Mutating a minibinder against a putative sugar epimerase

The starting design was an 80-residue helical minibinder that lay against its target, a putative N-acetylmannosamine-6-phosphate 2-epimerase from Pseudomonadota, mainly along its own first helix.

Target sequence: MSNKNIELESFLVNHLQSSLIASCQPLDDGPMDKVEHIVAMALATVAGGAKALRIEGIENVRAVAKVSNIPIVGIVKRDLTDTEVRITPFIEDVIGLAEAGATIIAFDGTDRPRPVDRLTLLNTIHEHGCIAMADCADLAGGKFLHDAGCTFIGSTLSGYLDLSTTPNEPDYQLVSDLVSAGIKVIAEGRYNSPERAAKAIELGALCVTVGSAITRLEHITGWFVQSINNAKSDI

Starting design: DDDDDEEDLKAETMMLLYRVEMKADHLFRKAEKKGGDKDEIKKAKKFFDKIIDYLKKQVKKNPELVLKIAEKIMDILEAL

Here is the predicted structure of the unmutated complex.
Amino acid sequence: MSNKNIELESFLVNHLQSSLIASCQPLDDGPMDKVEHIVAMALATVAGGAKALRIEGIENVRAVAKVSNIPIVGIVKRDLTDTEVRITPFIEDVIGLAEAGATIIAFDGTDRPRPVDRLTLLNTIHEHGCIAMADCADLAGGKFLHDAGCTFIGSTLSGYLDLSTTPNEPDYQLVSDLVSAGIKVIAEGRYNSPERAAKAIELGALCVTVGSAITRLEHITGWFVQSINNAKSDI
Amino acid sequence: DDDDDEEDLKAETMMLLYRVEMKADHLFRKAEKKGGDKDEIKKAKKFFDKIIDYLKKQVKKNPELVLKIAEKIMDILEAL
Repeated sequence: MSNKNIELESFLVNHLQSSLIASCQPLDDGPMDKVEHIVAMALATVAGGAKALRIEGIENVRAVAKVSNIPIVGIVKRDLTDTEVRITPFIEDVIGLAEAGATIIAFDGTDRPRPVDRLTLLNTIHEHGCIAMADCADLAGGKFLHDAGCTFIGSTLSGYLDLSTTPNEPDYQLVSDLVSAGIKVIAEGRYNSPERAAKAIELGALCVTVGSAITRLEHITGWFVQSINNAKSDI
Repeated sequence: DDDDDEEDLKAETMMLLYRVEMKADHLFRKAEKKGGDKDEIKKAKKFFDKIIDYLKKQVKKNPELVLKIAEKIMDILEAL
């Protein structure tokens, strides 16, 4: 990393300490999946105290960056036939996100078959003046990318590599283990209540990303409906 | 309250200055790819970096003024 990247890294670490990153990713093809609605979500979460935003898509990042100066964690999600890797799989994704105004670029940090290796993506992020975040599923992957120079390690993919076995709880143990290894941890994945988010901070995570519980109306509504239906069944 | 608003403004101004640096670096790289004079580009980059470093130092004293200046710089860079 250049001296300017190191300066930005230090600023971001201080800025994100004990804060919330709002993930503003509506369901694909749902009624909220429009650039204007994503911008409105982002501004609303900033008004609520979010210190950074996680935004999917180059055009969505560009639109949000025009109206907000807080840090953006940029991703590109792709559904590919040759790999289960979906988060920022290509060099052009990294370049497009950087040019659109992302300051942090997140990519799939798992050791799974993929079109571009993780270190190539990491180096590309740094070459474009951005700070890197790796979305990881386990301690070994997190350590590997941390040791390779990735600033932020997310617990993002823990429990999602086999969707048939996704736990209800966040992976608190992974957060704790990454923190014990001296890693700057962004806790993400199933932090669906204020209490869960607070627990990640208590475990030593730098900050917490919350998505569905604050921005996906379909998921939030479904949780309430399910609880109501359960109460009816108990009568 | 007022202290939290002032700290938010300083942080937002710093973030815009980082975005300005990133945009400028992209434009300098693009100029090199198009066969621009490497020595002239290096001199322009060094001068630009000094200006931005000065603005970063002024954020704590006058974040509103620096924000306005950074916005004007970004408008210019985006038009290039």

The binder's Met14, Met15 and Tyr18 gathered around Phe11 on a target helix, while its Arg19 hydrogen-bonded to the target backbone at Ala65, Ser68 and Ile70. Salt bridges joined the binder's Asp8 to Lys51, Glu21 and Asp49 to Lys4, and Lys56 to Glu7. All structures and binding effects described here were computed, not observed. Each variant was made from, and compared with, the best design so far, called the parent.

L16V with K56T was predicted to weaken binding. Val16 rested against the target's Asn69, which leucine had only grazed, but Thr56 gave up the salt bridge to the target's Glu7, and the binder's Tyr18 also left that glutamate. The lost charge pair was a plausible cause, though neither mutation was tested alone.

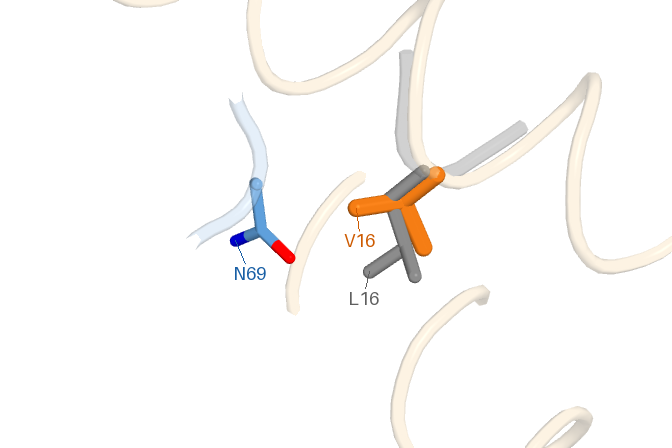
L16V beside the target's Asn69, with the old side chain gray, the new one orange and target residues blue. Here and below, any dashes link polar atoms that lie close in one sampled model; the text follows the consensus of the predictions, so the two can differ.

For E12N with M15T, the computed outcome was a wash. Asn12 kept the contact with the target's Asn69. The shorter Thr15 lost the target's Phe11 and Thr103 but stayed on Pro71 and hydrogen-bonded to the backbone of Asn69. New contacts elsewhere, including the binder's Ala11 on Phe11, may have compensated.

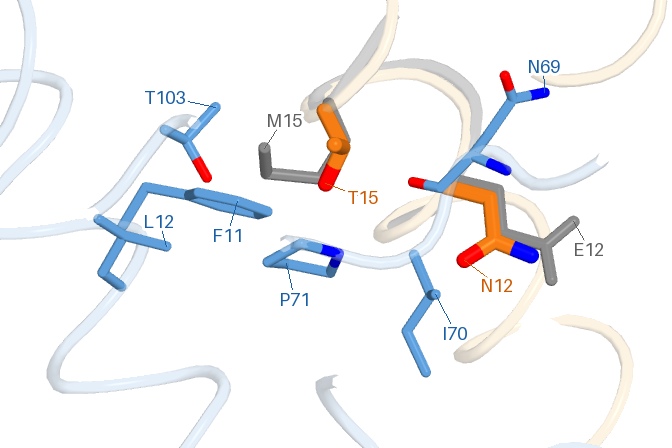
M15T and E12N with the target's Phe11, Asn69, Pro71 and Thr103.

Judged against the parent, R29N brought essentially no predicted change in binding. Arg29 had only brushed the target's Glu127 and His128, and asparagine made no lasting contact, so there was probably little to lose.

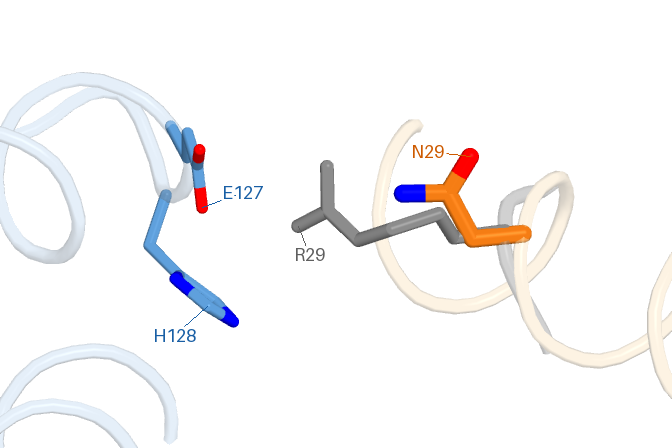
R29N near the target's Glu127 and His128.

The affinity of the variant carrying R19F and D49M was estimated to be far below the parent's. No reliable bound arrangement emerged, so new contacts could not be read. Phenylalanine cannot donate the hydrogen bonds that Arg19 made to the target backbone, and methionine cannot replace the salt bridge from Asp49 to the target's Lys4. Either loss could have mattered.

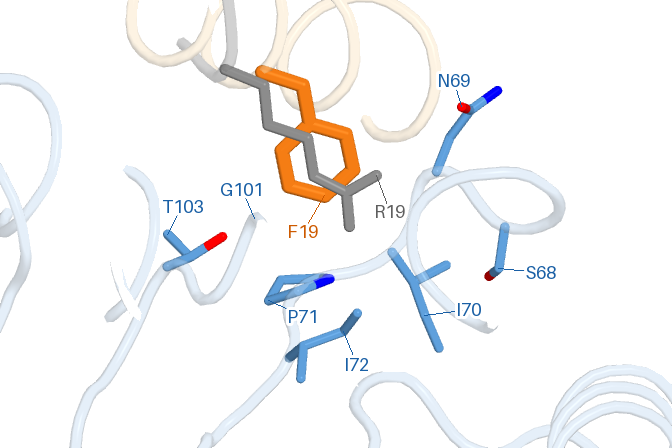
R19F beside the target's Ser68, Asn69, Ile70 and Gly101.

A11R with M14V appeared detrimental to modelled binding. Arg11 lay against the target's Phe11 and His15, which alanine had hardly reached, but it brought positive charge near the target's Lys51. Val14 still touched Phe11, while the binder's Tyr18 and Lys56 lost their hold on Glu7. Repulsion, the shorter side chain at 14, or both may have been responsible.

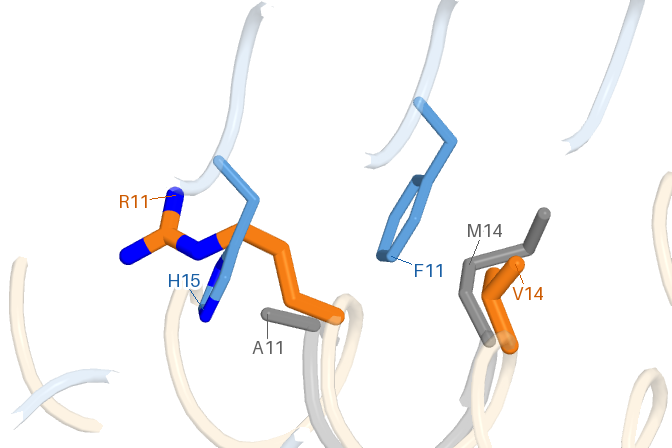
A11R and M14V with the target's Phe11 and His15.

L16N was predicted to leave binding much as it was. The new amide hydrogen-bonded to the target's Asn69, where leucine had made only glancing contact. Such a bond often gains little at the rim of an interface, because both partners could bond to water instead.

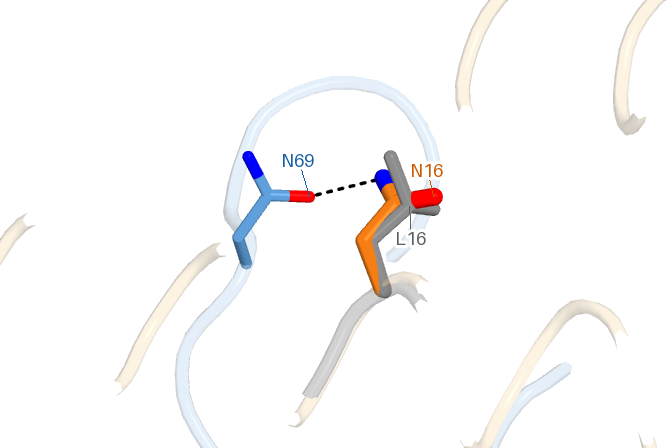
L16N next to the target's Asn69.

With the parent as the point of comparison, D8E came out about even in the predictions. Glutamate kept the salt bridge to the target's Lys51, suggesting that this flexible lysine could meet an acid of either length.

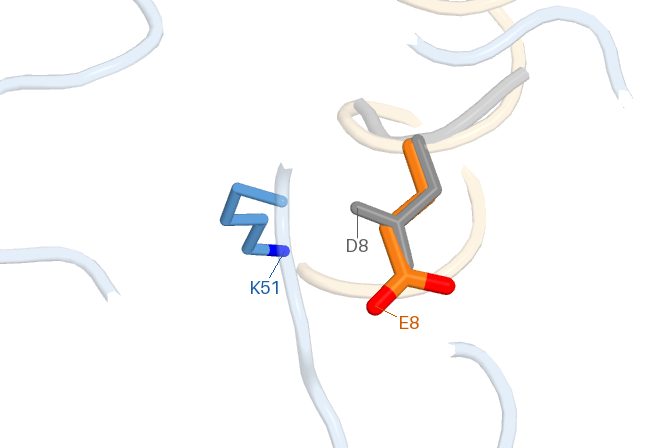
D8E and the target's Lys51.

R19N with K56N conferred greatly diminished binding in the model, which found no dependable placement for the binder. Asparagine is probably too short to span the target backbone sites that Arg19 reached, and at 56 it has no charge to pair with the target's Glu7. Both replacements of Arg19 had now accompanied large losses, although each came with a second mutation that removed a salt bridge.

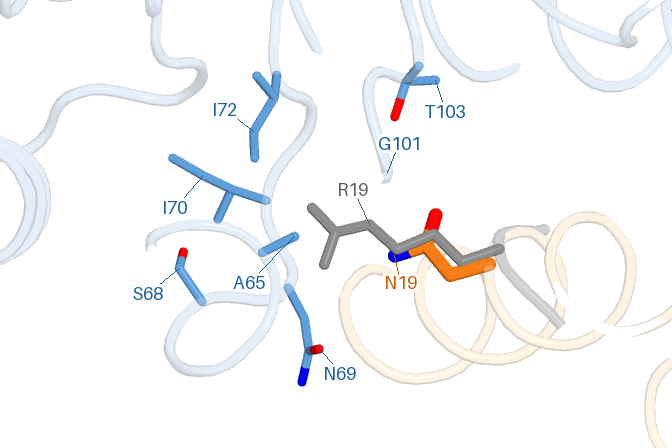
R19N with the target's Ala65, Ser68 and Ile70.

The E12K variant's affinity was estimated to be lower than the parent's. Lysine lay against the target's Asn69 just as glutamate had, so the contacts did not explain the loss. Since neutral asparagine had been tolerated here alongside M15T, positive charge may have been the difficulty.

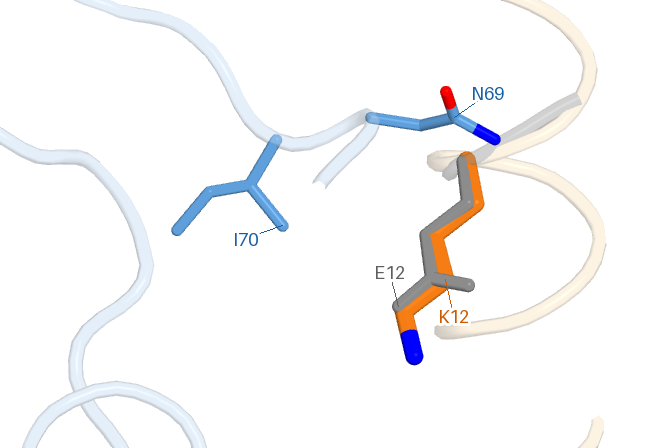
E12K beside the target's Asn69 and Ile70.

Y18M with L65A appeared beneficial to predicted binding, and this variant became the parent. Met18 covered the same target residues as tyrosine, namely Glu7, Leu8 and Phe11, and its flexible chain may have fitted that largely nonpolar surface better. The binder's Met15 also reached Asn69, and its Asp25 paired with Lys4. Position 65, on the binder's third helix, had no persistent target contact before or after, but an indirect contribution could not be excluded.

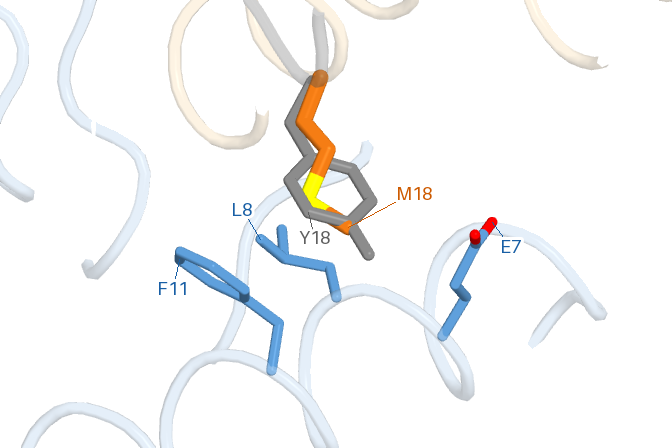
Y18M against the target's Glu7, Leu8 and Phe11.

D8Q with M22W was predicted to weaken binding severely, leaving no trustworthy model of the complex. Glutamine removed the charge that had paired with the target's Lys51. Tryptophan put a large, rigid ring where Met22 had nestled against the target's Thr103, and may not have had room. The two effects could not be separated.

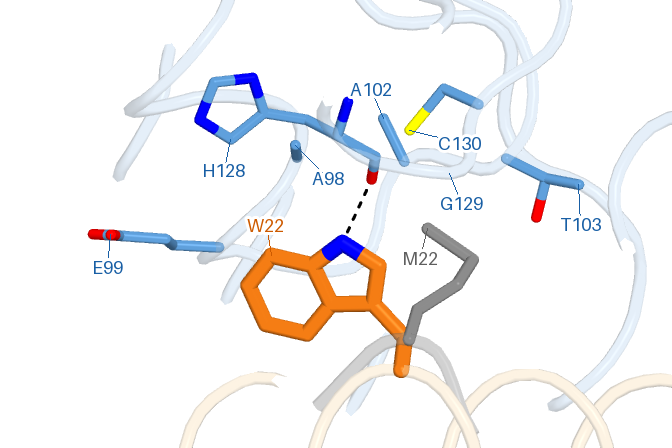
M22W among the target's Ala98, Thr103, Gly129 and Cys130.

The computed outcome for M15T with F47A was a loss. Met15 had spanned the target's Phe11, Asn69, Ile70, Pro71 and Thr103, whereas threonine kept only Thr103. The binder shifted, and its Met18 came away from Glu7, Leu8 and Phe11. Position 47, on the binder's second helix, had no steady contact with the target in either form.

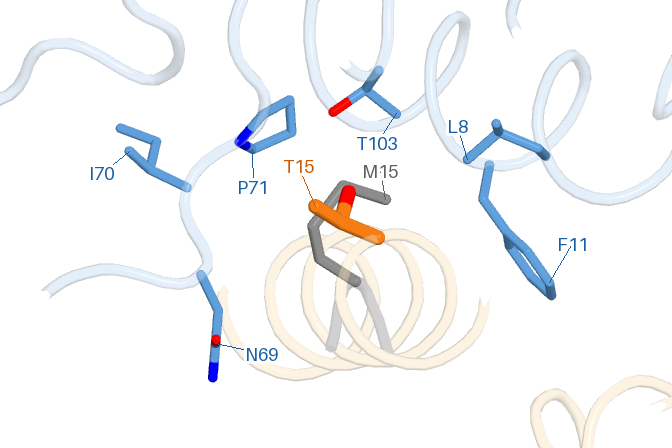
M15T, from the variant with F47A, near the target's Phe11, Pro71 and Thr103.

Judged against the parent, M15T with E21D conferred much poorer predicted binding. Thr15 hydrogen-bonded to the target's Thr103 but lost methionine's broad packing. The shorter Asp21 no longer reached the target's Lys4, and the binder's Asp25 lost its salt bridge to that lysine too. With Met18 also leaving Phe11, the interface seemed to loosen in several places together.

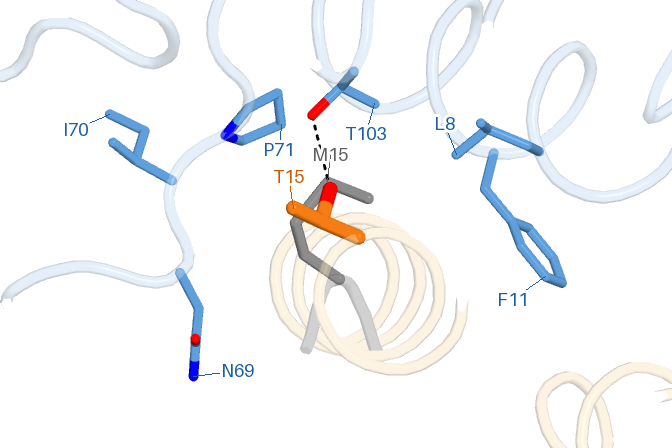
M15T, from the variant with E21D, near the target's Leu8, Phe11 and Thr103.

With M15T alone, affinity was estimated to be lower than the parent's. Threonine again retained only the target's Thr103, and the binder shifted, drawing its Met18 off Glu7 and Leu8. New contacts with the target's Asn14 and His15 did not make up for this. Methionine's reach therefore seemed important in this parent. The earlier tolerance of M15T may have depended on the accompanying E12N, or on the starting design's Tyr18 and Leu65.

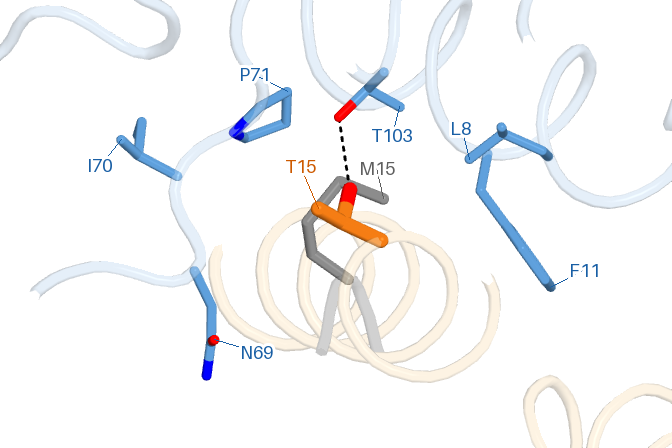
M15T alone with the target's Phe11, Asn69, Ile70, Pro71 and Thr103.

L16E with H26Y appeared strongly detrimental to computed binding. Glu16, like leucine, scarcely met the target's Asn69, and Tyr26 hydrogen-bonded to the target's Glu99, against which histidine had rested. These small contact changes did not account for so large a loss.

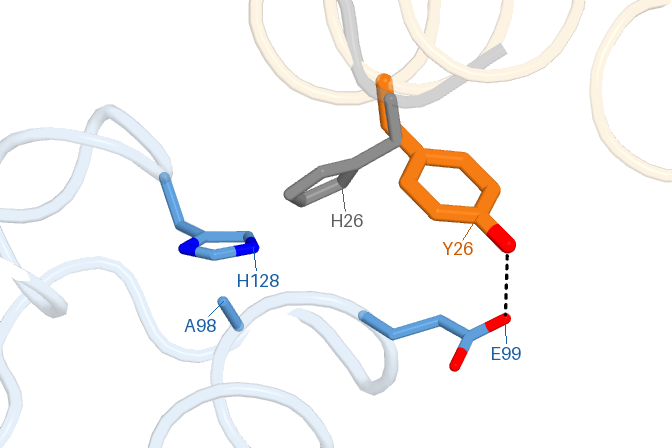
H26Y near the target's Ala98, Glu99 and His128.

M22I was predicted to strengthen binding, and it was carried forward into a new parent. Where methionine had lain against the target's Thr103, isoleucine settled onto Ala98, Gly129 and Cys130. Its compact, branched shape probably suited the surface formed by these small residues, and the gain came even though the binder's Asp25 lost its salt bridge to Lys4.

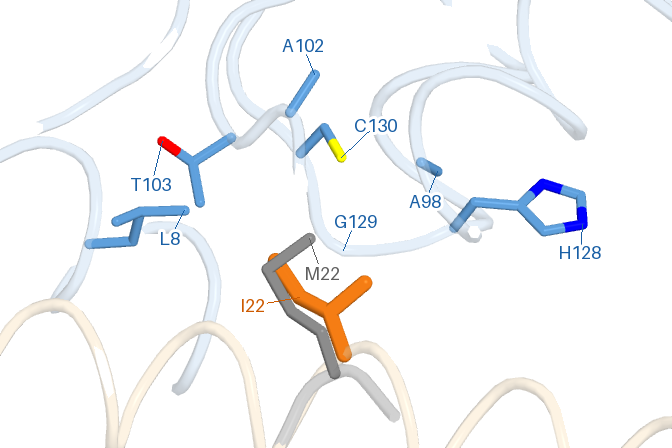
M22I with the target's Ala98, Thr103, Gly129 and Cys130.

For A11E with M14V, the predicted outcome was a loss. Glu11 hydrogen-bonded to the target's His15 but gave up alanine's contact with Phe11, which Val14 still touched. Both variants that put a charge at 11 had fared worse, but both also carried M14V, so the cause remained open.

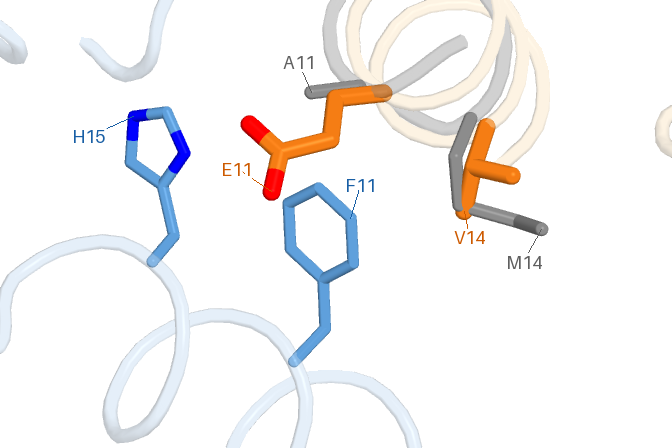
A11E and M14V with the target's Phe11 and His15.

The best design overall carried Y18M, L65A and M22I. It was predicted to bind far better than the starting design, with a confidently modelled interface.

Final design: DDDDDEEDLKAETMMLLMRVEIKADHLFRKAEKKGGDKDEIKKAKKFFDKIIDYLKKQVKKNPEAVLKIAEKIMDILEAL

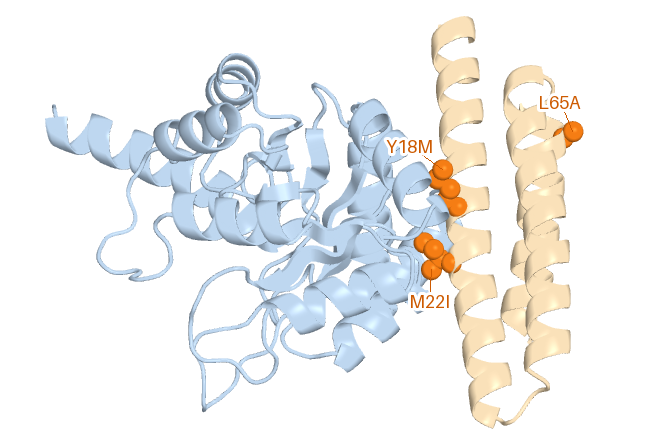
The final complex, with the target pale blue, the binder pale orange and side chains that differ from the start as orange spheres.

For this target, the predictions favored a binder with a nonpolar face on its first helix. Ala11, Met14, Met15 and Met18 surrounded the target's Phe11, with the long Met15 extending to Pro71 and Thr103, and the compact Ile22 covered Ala98, Gly129 and Cys130. Beside them, Arg19 supplied a long hydrogen-bond donor for the target backbone at Ala65, Ser68, Ile70 and Gly101. Around the edge, the favored design kept complementary charges, with an acid at 8 for the target's Lys51, Asp49 for Lys4, Lys23 for Glu99 and Lys56 for Glu7. Asparagine was tolerated at binder positions 16 and 29, but brought no gain.

The clearest things to avoid were lysine at binder position 12 and, once Met18 and Ala65 were in place, threonine at 15. On the weaker evidence of paired mutations, the predictions also argued against replacing Arg19, removing the charges at 8, 49 or 56, shortening Met14 or Glu21, placing a charge at 11 or tryptophan at 22, and combining Glu16 with Tyr26.